# Side-chain replacements in a minibinder against a bacterial four helix bundle protein

Target, a bacterial four helix bundle protein: MQNHNLKFKSDLKERCFHFSLNIIALEDILPQKRSTRIIMDQLIRSATSIGANLVEARASSSRREFKKFYEISLKSANETIYWLQLLQETKLTDGNLTISLLKEVQEIANMFGAGVIRLKSRN

Starting binder, 73 residues: SEDEFFYRLFQAFYRFLVKIIKYGMPEKTIKRFYKRVSKKFKKRYPKVTDPKIKKEAKKVFKKIKKAFKDFLN

The target site runs along a helix from Glu14 to Ile29 and into the following loop, and takes in a second patch around Leu97. It mixes nonpolar side chains with polar and charged ones. All structures and outcomes here are computed rather than measured, with each effect found by comparing predicted interfaces. Each candidate is built on the best design so far and judged against it.

## I20Q and F33H

The starting binder has no reliable placement on the target, so its contacts are unknown. What happens when Ile20 in its first helix becomes glutamine and Phe33 in its second becomes histidine?

The candidate comes out behind in the prediction, and the starting design stays. It also lacks a reliable placement, so contacts cannot explain the difference.

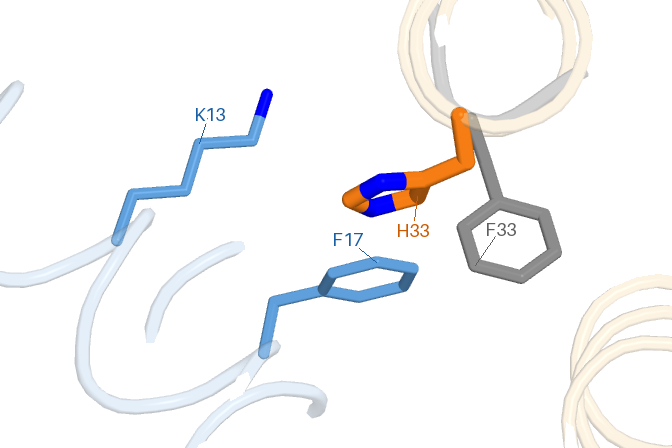
F33H near target Lys13 and Phe17, with the old binder laid onto the new pose, the old side chain gray, the new one orange and target residues blue. These views use one predicted model apiece and draw its polar contacts as dashes; only those that persist from model to model count as bonds in the text.

## F13Y and R15E

Binder Phe13 and Arg15, in the first helix, likewise have no assignable contacts. What follows from adding a hydroxyl to one and reversing the charge of the other?

This is a far better predicted binder, and both replacements are carried forward. The binder now settles into a definite position. Its Tyr13 lies against target Ala25 and Asp28 and hydrogen-bonds to Asp28, while its Glu15 hydrogen-bonds to target His18. These bonds may fix the helices in register, though neither replacement can be credited alone.

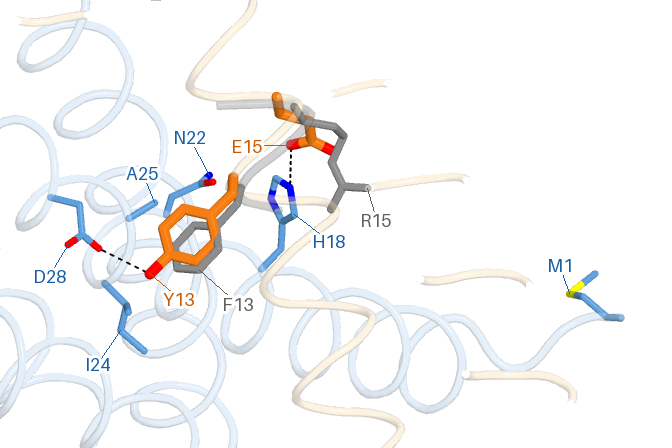
F13Y and R15E with target His18, Asn22, Ile24, Ala25 and Asp28.

## F16Y and R32W

Binder Phe16, in the first helix, touches target Asn22, Ala25, Leu26, Ile29 and Leu97. Binder Arg32, in the second, hydrogen-bonds to the backbone of target Ile29. How do tyrosine and tryptophan fare in their places?

The pair falls far behind in the prediction and is dropped. No dependable binding position remains. A hydroxyl may be costly in that mostly nonpolar patch, and tryptophan may be unable to reproduce arginine's backbone bond.

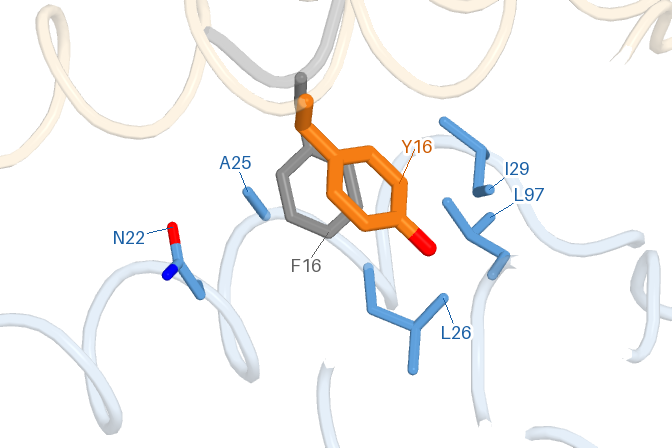
F16Y with target Asn22, Ala25, Leu26, Ile29 and Leu97.

## T29L and R36T

In the binder's second helix, Thr29 grazes target Ile29, while Arg36 rests on target Asp28 and hydrogen-bonds to the backbone of Asp28 and Leu30. What do leucine at 29 and threonine at 36 do?

They make a much poorer predicted binder, and neither is kept. The placement becomes uncertain. Threonine is probably too short to reach the backbone where the target helix ends, although the leucine may also contribute.

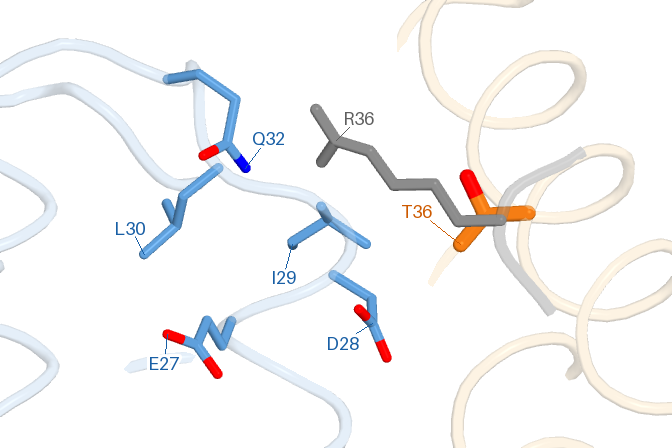
R36T with target Glu27, Asp28, Ile29, Leu30 and Gln32.

## K19L and K40Y

Binder Lys19, in the first helix, only brushes target Leu97 and Ser100. Binder Lys40, in the second, forms a salt bridge with target Asp28. What if they become leucine and tyrosine?

The prediction puts this candidate far behind, so both lysines stay. It has no settled position on the target. Losing the charge that pairs with Asp28 is a plausible cause, but that change is not tested alone.

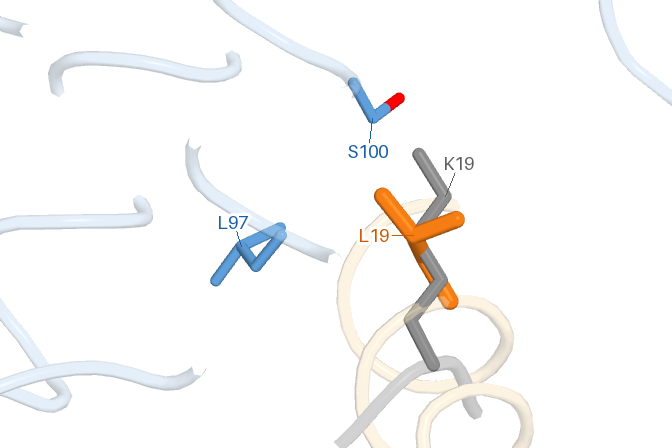
K19L with target Leu97 and Ser100.

## Y23F and F33I

Binder Tyr23, in the first helix, lies against target Asn96 and Leu97, and binder Phe33 covers target Asp28 and Ile29. How does the design respond to phenylalanine at 23 and isoleucine at 33?

Predicted binding is far poorer, and the pair is discarded. The binder can no longer be placed reliably. The tyrosine hydroxyl may suit its partly polar surroundings, or branched isoleucine may cover the target helix less well than a flat ring.

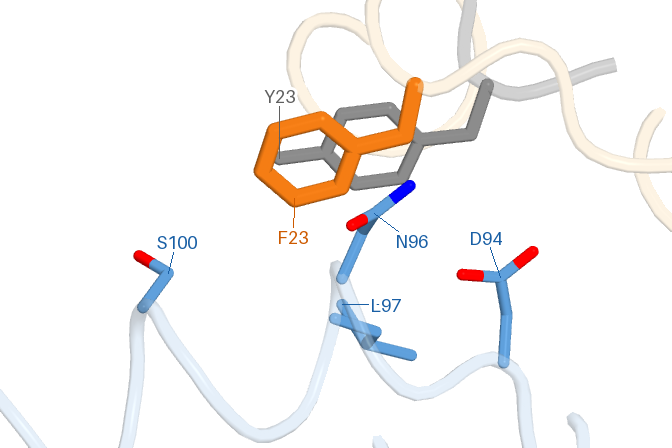
Y23F with target Asp94, Asn96, Leu97 and Ser100.

## F5K

Early in the binder's first helix, Phe5 sits against target Phe17 and Leu21. What does lysine do here?

It leaves the candidate behind in the prediction, and Phe5 stays. Lys5 finds no lasting partner, and three other binder residues lose contacts: Leu9 with target Leu21, Tyr13 its packing with target Asp28, and Phe16 with target Asn22. The ring seems to anchor this end of the helix on a nonpolar surface that offers little to a charge.

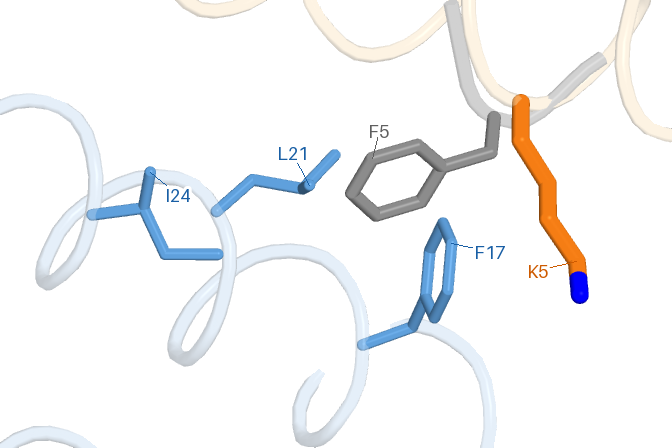
F5K with target Phe17, Leu21 and Ile24.

## R32V and F33N

Binder Arg32 bonds to the backbone of target Ile29, and its neighbour Phe33 contacts target Asp28 and Ile29. What comes of shortening them to valine and asparagine?

The result is a far poorer predicted binder and is set aside. With no trustworthy placement, there are no new contacts to read. Removing a backbone bond and nonpolar cover together probably loosens the hold around target Ile29.

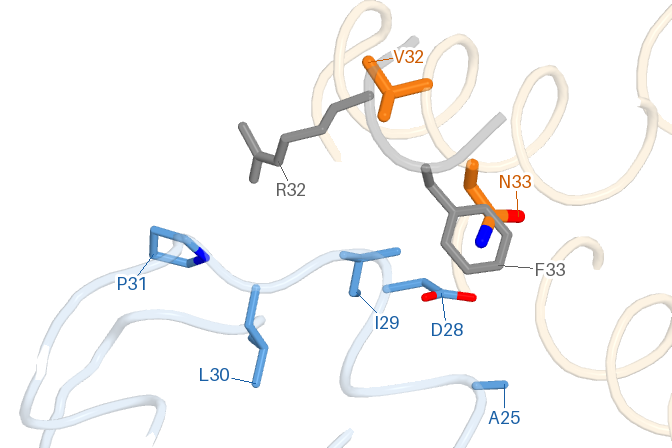
R32V and F33N with target Ala25, Asp28, Ile29, Leu30 and Pro31.

## Y13I and R36A

Binder Tyr13 and Arg36 both touch and hydrogen-bond to target Asp28, and also reach target Ala25 and Leu30, respectively. Where do isoleucine and alanine leave the design?

It lands far behind in the prediction, and neither replacement is retained. The binder loses its defined position. Neither new side chain can form hydrogen bonds, which suggests that the polar links around Asp28 matter.

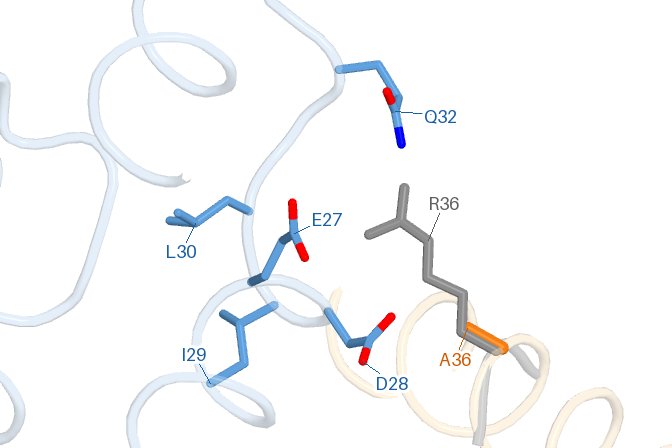
R36A, with the candidate laid onto the earlier design's pose, near target Asp28, Ile29, Leu30 and Gln32.

## R32Y

Binder Arg32 donates a hydrogen bond to the backbone of target Ile29. How does tyrosine compare as the only replacement?

Tyrosine gives a poorer predicted binder, so Arg32 remains. Tyr32 leans on target Asp28 and hydrogen-bonds to target Gln32, and binder Thr29 gains contact with target Ile29. Binder Arg36 trades its backbone bond to Asp28 for a salt bridge, while binder Tyr13 and Phe16 stop packing against target Asp28 and Asn22, respectively. The new contacts apparently do not repay the disturbance to the old ones.

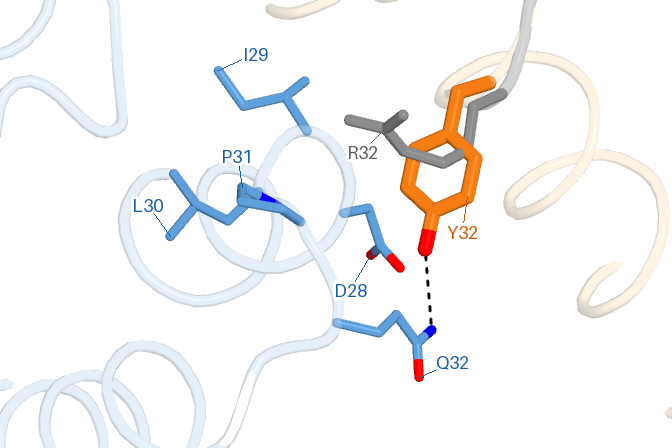
R32Y with target Asp28, Ile29, Leu30, Pro31 and Gln32.

## A12L and Y13F

In the binder's first helix, Ala12 touches target Leu21, and Tyr13 meets target Ala25 and bonds to Asp28. What is the effect of leucine at 12 with phenylalanine at 13?

This candidate comes out far behind in the prediction and is not kept. Its position on the target is unresolved. Phenylalanine lacks the hydroxyl for the Asp28 bond, and leucine may crowd the interface; either could be responsible.

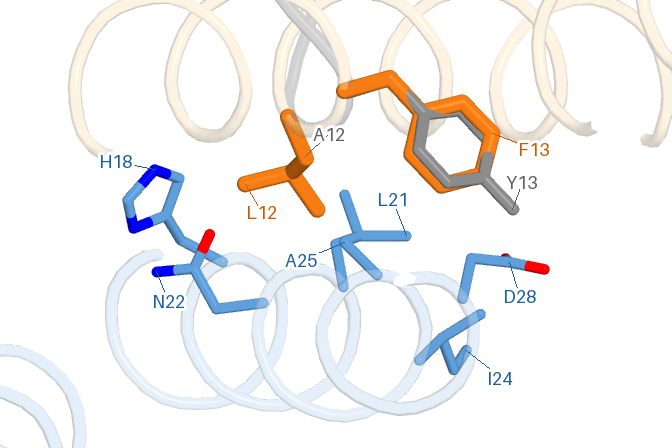
A12L and Y13F, with the candidate laid onto the earlier design's pose, near target Leu21, Asn22, Ala25 and Asp28.

## F33I and K40R

Binder Phe33 lies over target Asp28 and Ile29, and binder Lys40 pairs with the charge of Asp28. What happens with isoleucine and arginine instead?

A much poorer predicted binder results, leaving the best design so far unchanged. No reliable placement is found. Arginine preserves the charge, and every candidate lacking Phe33 has fallen behind, so suspicion rests on the lost ring. However, position 33 is never changed alone.

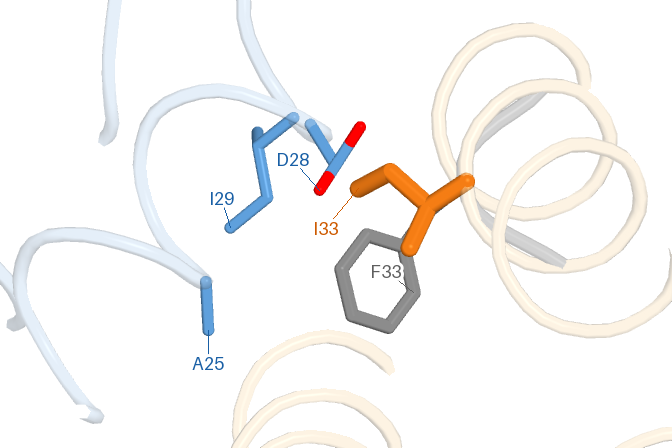
F33I, with the candidate laid onto the earlier design's pose, near target Ala25, Asp28 and Ile29.

## F16L

Binder Phe16 spans target Asn22, Ala25, Leu26, Ile29 and Leu97. How does the smaller leucine do there?

It comes out ahead in the prediction, and F16L is carried forward. Leu16 touches target Ala25, Ile29 and Leu97 but no longer Asn22 or Leu26. A compact nonpolar side chain may fit here with less strain than a ring, which would also agree with the result for the Tyr16 candidate. Touching more residues need not mean fitting better.

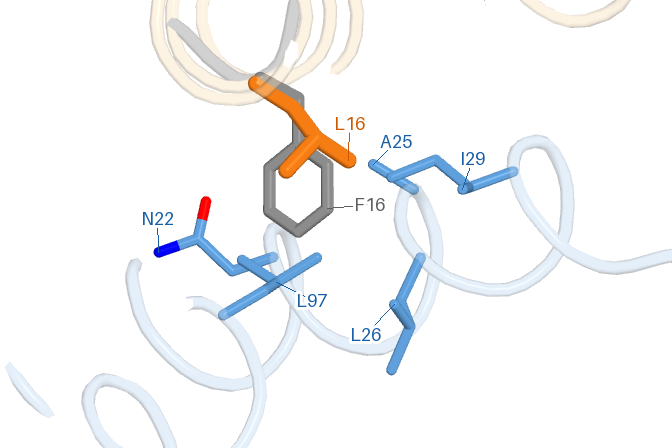
F16L with target Asn22, Ala25, Leu26, Ile29 and Leu97.

## A12V and Y34F

Binder Ala12 contacts target Leu21, while Tyr34, in the binder's second helix, has no consistent target partner. What do valine at 12 and phenylalanine at 34 bring?

Together they make a better predicted binder, which becomes the best design so far. Val12 reaches target Asn22 as well as Leu21, and Phe34 still makes no regular contact. Valine plausibly fills a small gap, though an indirect effect of Phe34 cannot be excluded.

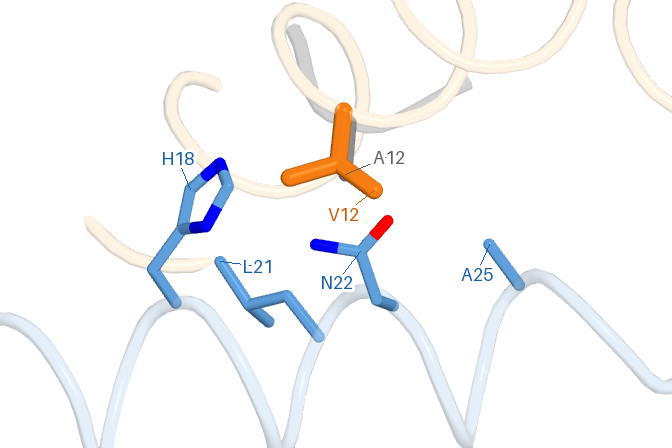
A12V with target His18, Leu21, Asn22 and Ala25.

## V12H

Binder Val12 sits against target Leu21 and Asn22. What changes with histidine?

The design drops far behind in the prediction, so Val12 stays. His12 touches target His18 and Leu21 and hydrogen-bonds to Asn22, but binder Glu15 loses its bond to His18. The larger, polar ring probably intrudes on that neighbouring pair.

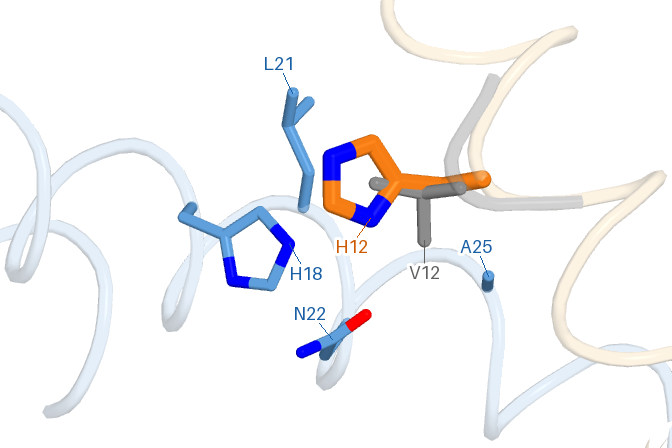
V12H with target His18, Leu21, Asn22 and Ala25.

## R8K and R36T

Binder Arg8, in the first helix, forms a salt bridge with target Glu14 and lies along Phe17. Binder Arg36 bonds to the backbone of target Asp28 and Leu30 and touches Asp28 and Gln32. How do lysine and threonine compare?

The candidate is a poorer predicted binder, and both arginines stay. Lys8 keeps the Phe17 contact without the salt bridge, and Thr36 only touches Asp28. Both positions seem to benefit from arginine's reach and multiple hydrogen-bond donors, though their shares cannot be separated.

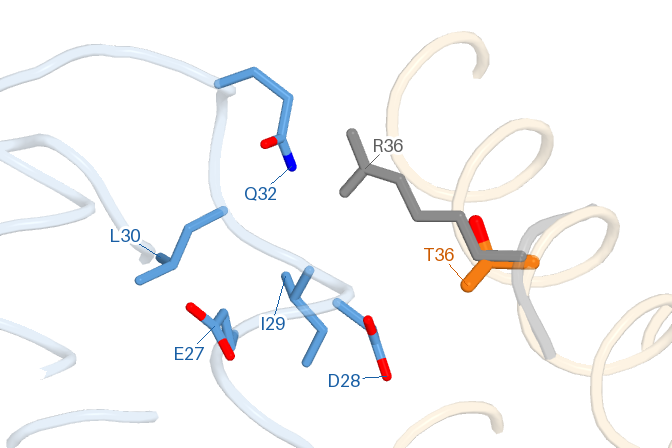
R36T with target Glu27, Asp28, Ile29, Leu30 and Gln32.

## The resulting design and the target's preferences

The best design overall carries A12V, F13Y, R15E, F16L and Y34F. It is a far better predicted binder than the start, with a confidently modelled interface.

Its sequence: SEDEFFYRLFQVYYELLVKIIKYGMPEKTIKRFFKRVSKKFKKRYPKVTDPKIKKEAKKVFKKIKKAFKDFLN

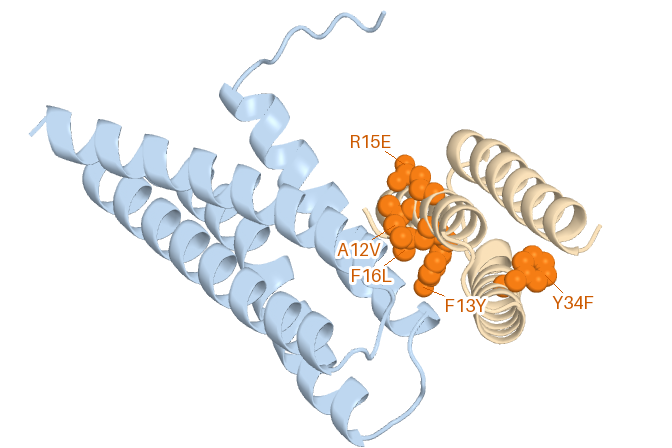
The whole final complex, with the target pale blue, the binder pale orange and side chains that differ from the start as orange spheres.

Along the binder's first helix, the predictions favor a nonpolar stripe of well-sized side chains. Phe5 covers target Phe17 and Leu21, Leu9 and a small Val12 also meet Leu21, and Leu16 fits against target Ala25 and Ile29. Polar links flank the stripe, from Arg8 to target Glu14, Glu15 to target His18 and Tyr13 to target Asp28. Farther along, binder Tyr23 meets target Asp94, Asn96 and Leu97, and Met25 in the binder's loop touches target Ile29 and Asp94.

From the second helix, the predictions favor long, positive side chains around the end of the target helix: Arg32 and Arg36 for its backbone, and Lys40 for the charge of target Asp28. Binder Phe33 supplies a ring over target Asp28 and Ile29.

Single replacements argue against lysine at binder position 5, histidine at 12 and tyrosine at 32, and favor leucine over phenylalanine at 16. With less certainty, since the evidence comes from pairs, the predictions also discourage giving up the hydroxyl of Tyr13, the ring of Phe33, the reach of Arg36 or the charge of Lys40.